Side-chain choices for a nanobody against a Synechococcus PepSY domain

The nanobody covers a patch of a PepSY domain-containing protein from unclassified Synechococcus where strand residues lie beside the end of a helix and neighbouring loops. This surface mixes hydrophobic side chains with asparagines and aspartates, so it offers both nonpolar packing and polar anchors. Every structure and binding verdict here is computed, not measured.

Target sequence: MKTAFAQSSALPIPIEEAIRIARSAVPNAVIKEVELEREDGRLVWEVKFTNDIEVKIDATTGNIVDIDD

Starting nanobody: QVQLQESGGGLVQAGGSLRLSCAASERIFRSKIMGWYRQAPGKEREFVATISSGGNTNYADSVKGRFTISRDNAKNTVYLQMNSLKPEDTAVYYCAALSLGSVGLRWYWGQGTQVTVSS

Predicted structure:
């Protein structure tokens, strides 16, 4: 019987990766604030730019889950 | 069904102007970020301009002051007005949208439109 390859990963992606992901979505913009928060039951990096755009990134998967402005 | 359709590319002399259009499906036009990228022969695709759903614009330094991105919500269309064109602006221009996919936001791309600037 083969065990399915299940990955249980609770470690958040590092802040540097969160910044890279956020900058890919909002190129040529200056970061004002970066926070790690729990939001709606998930751990989220919140990257806010000086132009008031905020990129929210699932800290476990690296997926962008929202952009606010 | 076409999600992003570019138009307006062509051949233009240096110093001239061109306006690119990107018609988007209603779902894609609700995207958080829309924009334009370009790829010249032998180079990597590069950022040109973006516009957020709230109207915030960002430009690559190489086009700032010459190019203007805008959106028309009534037509579900994003535009790139390109003025003072230079031979180095020659590239395939792609419309792009950061919109909801199955596991979060993801980039959607058009097929591209050729812009050629002759000296």
């Amino acid at each position: 019987m083969k065990t399915a390859f299940a990955q249980s990963s609770a470690l958040p992606i590092p802040i540097e990766e969160a910044i890279r992901i956020a900058r890919s979505a909002v190129p040529n913009a200056v970061i004002k604030e970066v926070e790690l928060e729990r939001e709606d039951g998930r751990l989220v990096w919140e990257v806010k730019f000086t132009n008031d755009i905020e990129v929210k990134i699932d800290a476990t998967t690296g997926n962008i889950v929202d952009i606010d402005d | 069904q076409v999600q992003l359709q570019e138009s307006g590319g062509g051949l233009v002399q240096a110093g001239g102007s061109l306006r690119l259009s990107c018609a988007a499906s209603e779902r894609i036009f609700r995207s958080k970020i829309m924009g334009w990228y370009r790829q010249a022969p032998g180079k990597e695709r590069e950022f040109v301009a973006t516009i957020s759903s709230g109207g915030n614009t960002n430009y690559a330094d190489s086009v700032k002051g010459r190019f203007t991105i805008s959106r028309d919500n009534a037509k579900n269309t994003v535009y790139l007005q390109m003025n003072s064109l230079k031979p180095e602006d020659t590239a395939v221009y792609y419309c792009a949208a950061l919109s909801l996919g199955s596991v979060g936001l993801r980039w959607y791309w058009g097929q591209g439109t050729q812009v050629t600037v002759s000296s």

Numbering is sequential along each chain and follows no antibody scheme. In the binder's CDR1, K32 forms a salt bridge with target D66 and joins I33 against target I67. In CDR2, S52 and the G54 backbone hydrogen-bond to target D69, N56 rests on target I53, and the Y59 backbone bonds to target N28. In CDR3, L98 meets target I67, the V103 backbone bonds to target N63, and L105 pairs its backbone with that of target I64 while lying against I64, D66 and I67. Framework residue F47 covers target P27. Each design is built on and compared with the reference, the best sequence so far, which at first is this starting nanobody.

Introducing I33M+G54I is predicted to lower binding sharply. In the reference, I33 lies against target I67 and the G54 backbone bonds to target D69, whereas the variant cannot be placed reliably. Methionine is more flexible than isoleucine, and a branched side chain in place of glycine may strain or crowd the loop. Either substitution could be responsible, and neither is kept.

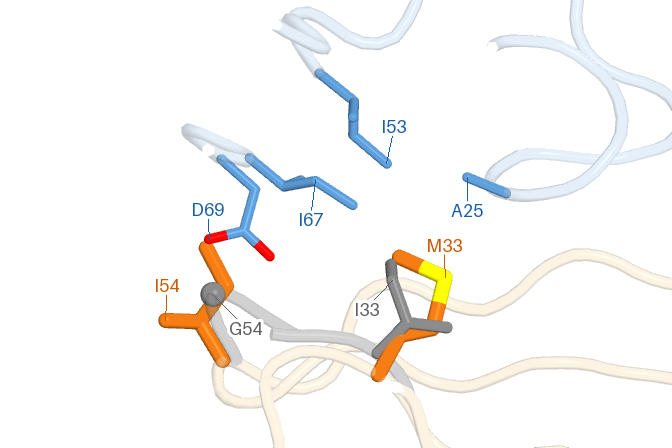
I33M+G54I near target A25, I53, I67 and D69, with old side chains in gray, new ones in orange and target residues in blue. Each close-up shows one of several predicted models, with close polar atoms joined by dashes; a bond that most other predictions lack is treated as absent in the text.

The binder with W107L is predicted to fall far short of the reference. W107, in CDR3, only grazes S24 and A25 on the target helix, yet with leucine no convincing complex emerges. Such light contacts do not explain the loss, though the large ring may help support the CDR3 loop. Tryptophan stays.

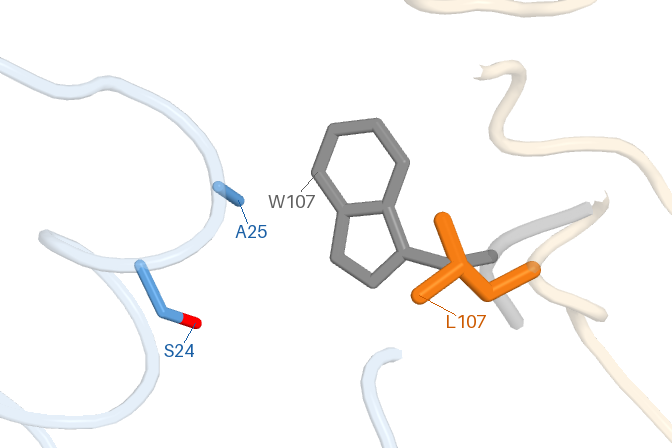
W107L laid onto the reference pose, beside target S24 and A25.

The computed verdict on K32V is greatly reduced binding. Lysine pairs its charge with target D66 and also leans on target I67. Valine is short and neutral, so it cannot make that salt bridge, a plausible reason why the variant finds no dependable binding position. K32 is retained.

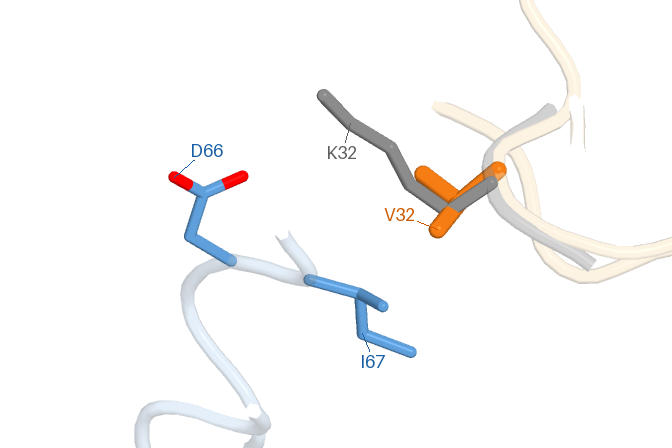
K32V superimposed on the reference pose, with target D66 and I67.

With L100R, the binder's modelled hold on the target tightens. Leucine at this CDR3 position has no consistent target contact, while arginine brushes target V65, and binder L98 gains packing against target A25. The direct contact is light, so the benefit may come from a shift in the loop or from added positive charge near an acidic surface. This design becomes the reference.

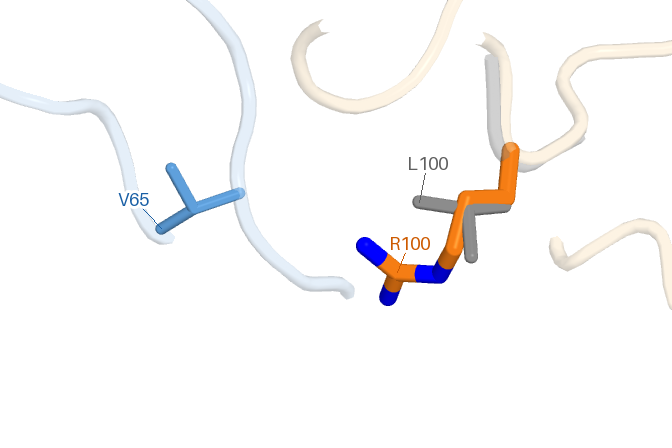
L100R next to target V65.

Introducing L98F is expected to weaken binding severely. In the new reference, L98 of CDR3 sits against target A25, but the phenylalanine variant has no well-defined placement. Both side chains are hydrophobic, which suggests a problem of shape: a broad, rigid ring may not fit where leucine does. The substitution is dropped.

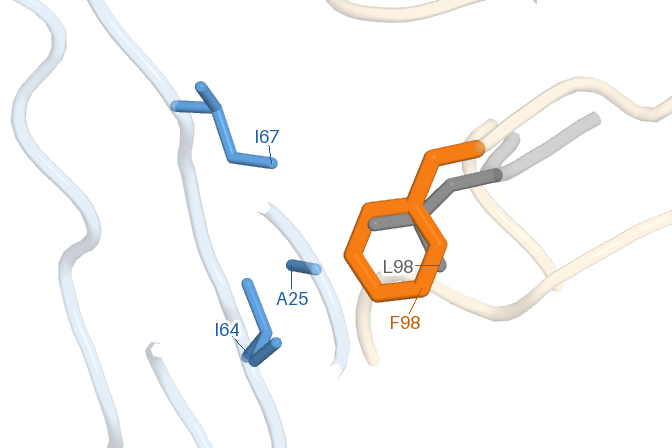
L98F among target A25, I64 and I67.

The binder with L98F+V103Q underperforms the reference by a wide margin in the prediction. Besides replacing the leucine on target A25, it puts a longer, polar side chain where V103 of CDR3 skims target N63. No reliable complex results. L98F alone already does comparable harm, so this shows only that glutamine fails to rescue it, and the reference stands.

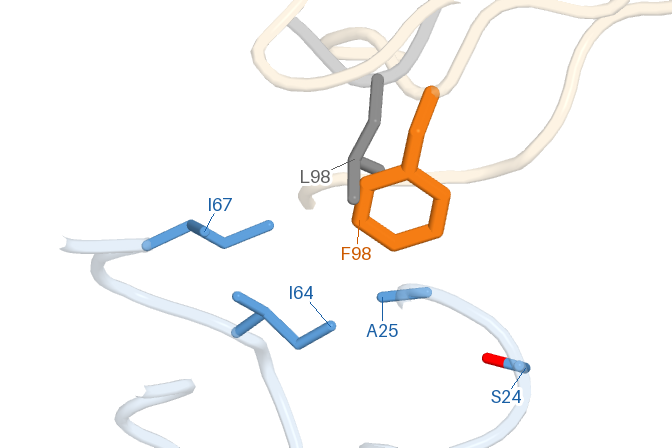
L98F from the L98F+V103Q design, with target S24, A25, I64 and I67.

The predicted verdict on S52T+N56I is improved binding. In CDR2, T52 keeps the hydrogen bond that serine makes to target D69 and adds packing against target I53 and D69. I56 keeps the contact with target I53 and also reaches target N51, while elsewhere binder L98 loses its packing on target A25. More nonpolar surface around I53, with the polar anchor preserved, probably explains the gain, though the credit cannot be divided. Both substitutions join L100R in the reference.

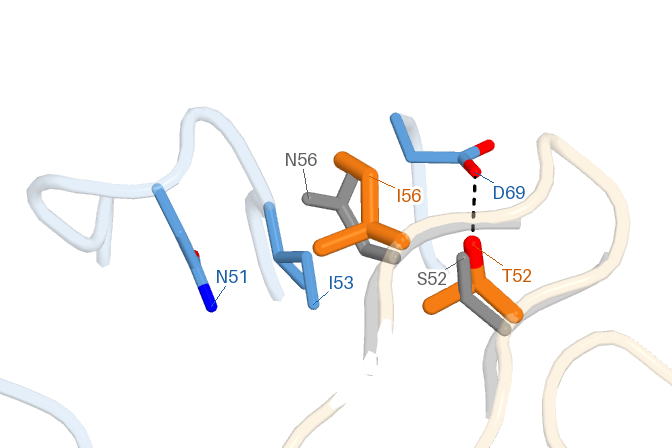
S52T+N56I beside target N51, I53 and D69.

With T52I+Y59E, the computed hold on the target loosens drastically, and the binder has no settled orientation. Isoleucine lacks the hydroxyl with which T52 can bond to target D69. Y59 bonds to target N28 through its backbone, which glutamate could in principle still do, but the substitution removes a ring and brings negative charge toward an acidic target. Either change may contribute, and both are discarded.

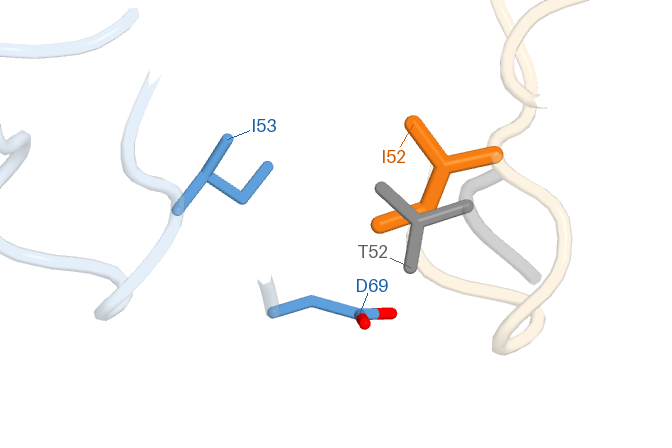
T52I from the T52I+Y59E design, near target I53 and D69.

Introducing K32N+T52N is predicted to cut binding steeply. N32 cannot replace the lysine's salt bridge to target D66. N52 can form hydrogen bonds, but its shape differs from the threonine that fits against target I53 and D69. The variant yields no trustworthy complex, perhaps because the partners of both aspartates change at once. The reference is unchanged.

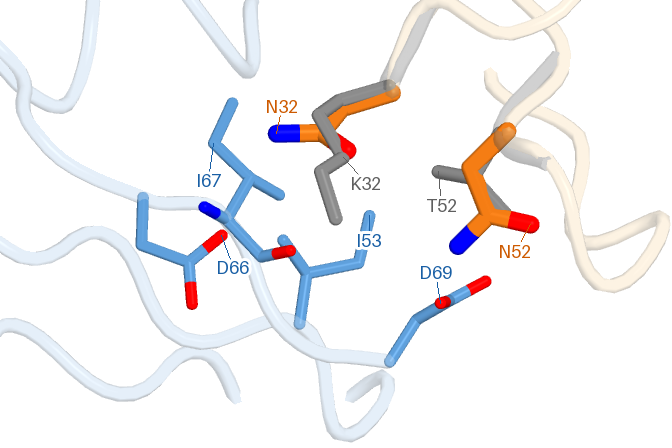
K32N+T52N laid onto the reference pose, with target I53, D66, I67 and D69.

The binder with G104M is expected to bind less well than the reference. G104 in CDR3 makes only glancing contact with target I64, whereas methionine settles against target N63. An added contact is therefore no guarantee of a gain. Glycine may allow a backbone shape that helps neighbouring L105 pair with the target, and it stays.

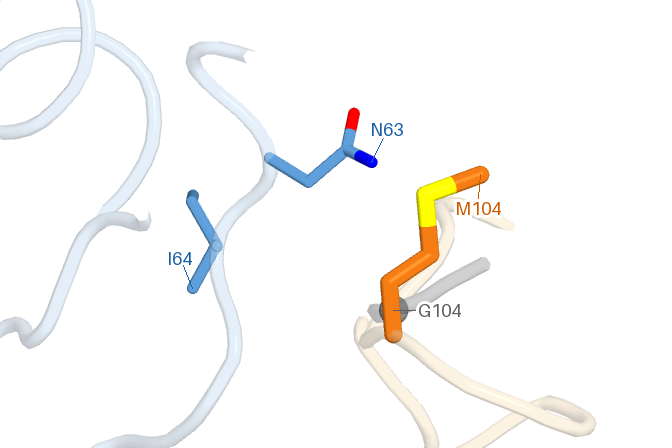
G104M beside target N63 and I64.

The modelled verdict on I56F is much weaker binding. Isoleucine fits against target N51 and I53, while phenylalanine leaves the binder without a credible placement. Since both asparagine and isoleucine are accommodated here, the ring is probably too bulky for the site. I56 remains.

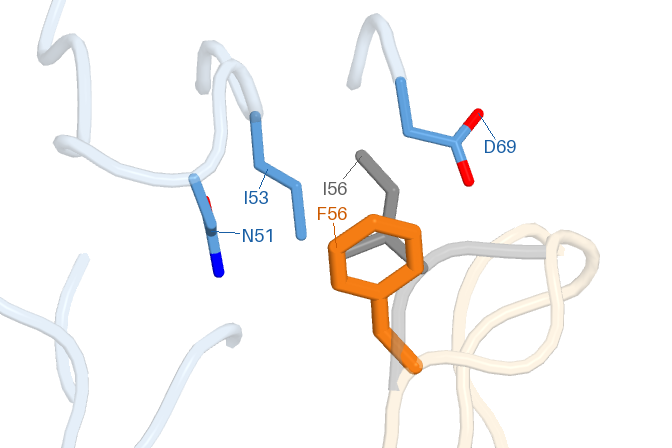
I56F near target N51, I53 and D69.

With S53P, the predicted hold on the target loosens. Serine and proline both make only faint contact with target D69, so the contacts do not account for the difference. Proline restricts the backbone and removes an amide hydrogen, which may disturb CDR2 between T52 and G54, the binder residues bonded to D69. It is not carried forward.

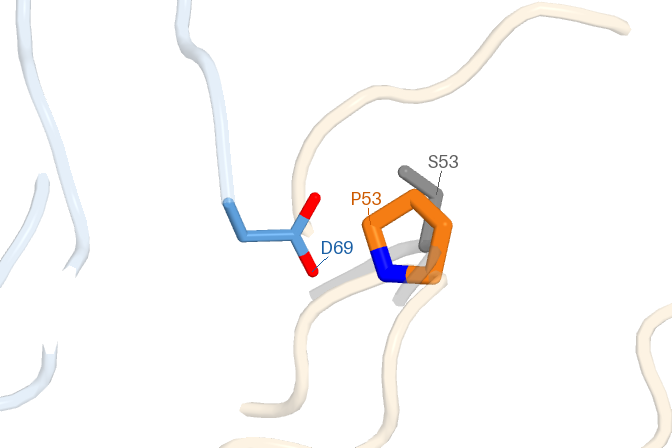
S53P next to target D69.

Introducing T52V+G104R is computed to lower binding greatly, leaving no clear bound arrangement. Valine has nearly the shape of threonine but no hydroxyl to offer target D69. Arginine puts a long side chain at the glycine beside target I64, where methionine is already unfavorable. Both are plausible causes, and neither substitution is adopted.

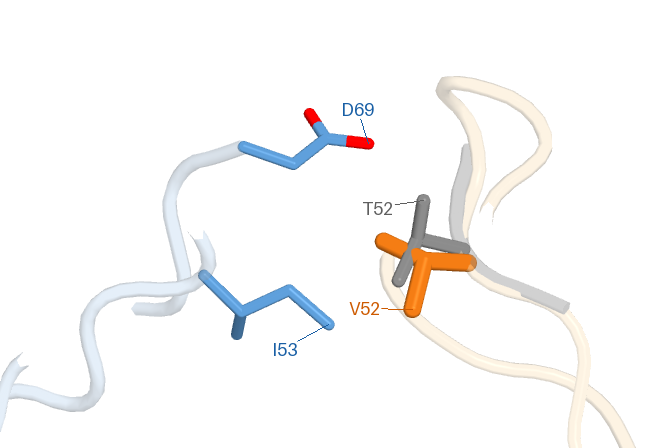
T52V from the T52V+G104R design, with target I53 and D69.

The binder with K32V+N58L trails far behind the reference in predicted binding. It gives up the salt bridge to target D66 along with the amide of CDR2 residue N58, which hydrogen-bonds to target N51, and it cannot be positioned with confidence. Because K32V is very damaging alone, the cost of N58L remains unknown. The reference stands.

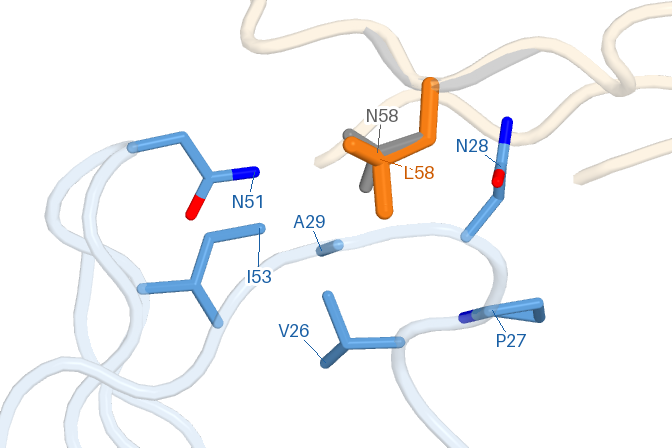
N58L from the K32V+N58L design, laid onto the reference pose near target P27, N28, N51 and I53.

The computed verdict on K32L+T52N is a large loss of binding. Leucine could mimic the nonpolar stem of lysine against target I67, but it offers no charge to target D66, and asparagine again displaces the threonine on target I53 and D69. No dependable complex appears. T52N is never tried alone, so its share is uncertain, and both substitutions are set aside.

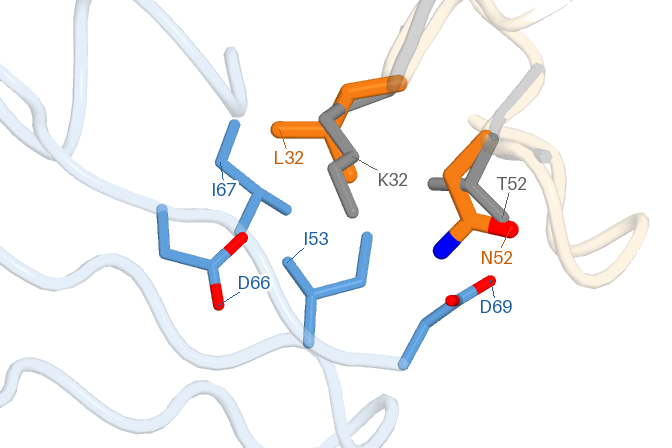
K32L+T52N superimposed on the reference pose, with target I53, D66, I67 and D69.

With S53Y, the binder's predicted hold on the target tightens. Tyrosine, like serine, only grazes target D69. The contact changes are in CDR3, where binder L105 gains packing on target V65 and loses it on target I67. The local contacts do not explain the gain, though the binder may seat itself a little differently. S53Y is kept.

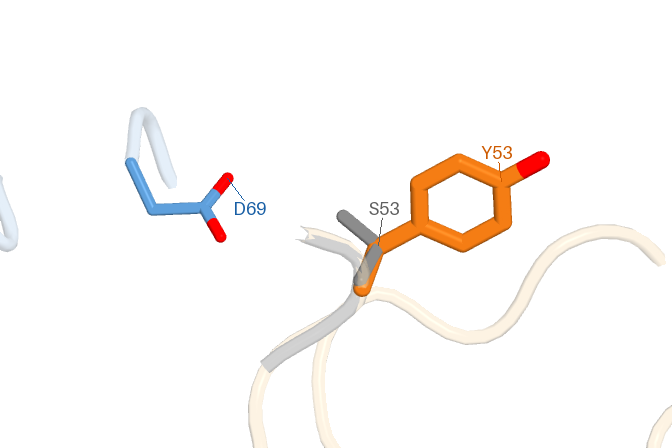
S53Y next to target D69.

The best design overall is S52T+S53Y+N56I+L100R. It is predicted to bind far better than the starting nanobody, with moderate confidence in the modelled interface.

Final nanobody: QVQLQESGGGLVQAGGSLRLSCAASERIFRSKIMGWYRQAPGKEREFVATITYGGITNYADSVKGRFTISRDNAKNTVYLQMNSLKPEDTAVYYCAALSRGSVGLRWYWGQGTQVTVSS

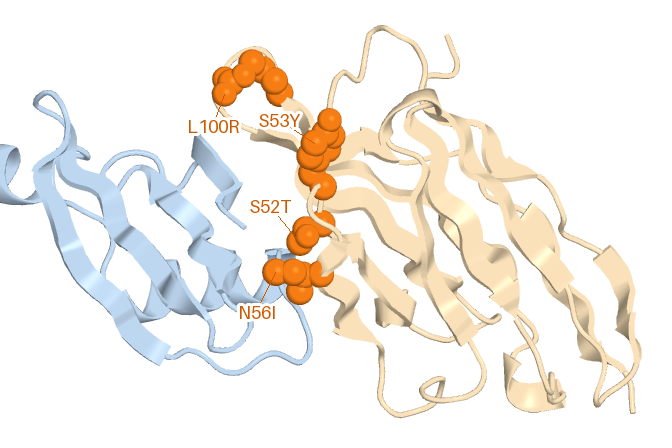
The whole final complex, with the target in pale blue, the binder in pale orange and side chains that differ from the start as orange spheres.

Against this target, the predictions favor a binder that satisfies the two aspartates and covers the hydrophobic residues beside them. At binder position 32 that means lysine, pairing with target D66 while it joins I33 and L98 on target I67. In CDR2 the favored combination is a small hydroxyl-bearing threonine at 52 and glycine at 54, both bonded to target D69, with isoleucine at 56 over target N51 and I53. Binder L105 supplies backbone pairing and packing along target I64 to D66, while W107 and I33 cover target A25 and F47 covers target P27. Hydrogen bonds from binder N58 to target N51, and from Y59 and D61 to target N28, complete the modelled interface. Tyrosine at 53 and arginine at 100 are favored despite little direct contact.

The predictions disfavor phenylalanine at 56 or 98, shrinking W107 to leucine, proline at 53 and a long side chain at 104. Every design that removes the charge at 32 or the hydroxyl at 52 is also predicted to bind far worse, although the evidence at 52, as at 54, comes only from paired substitutions.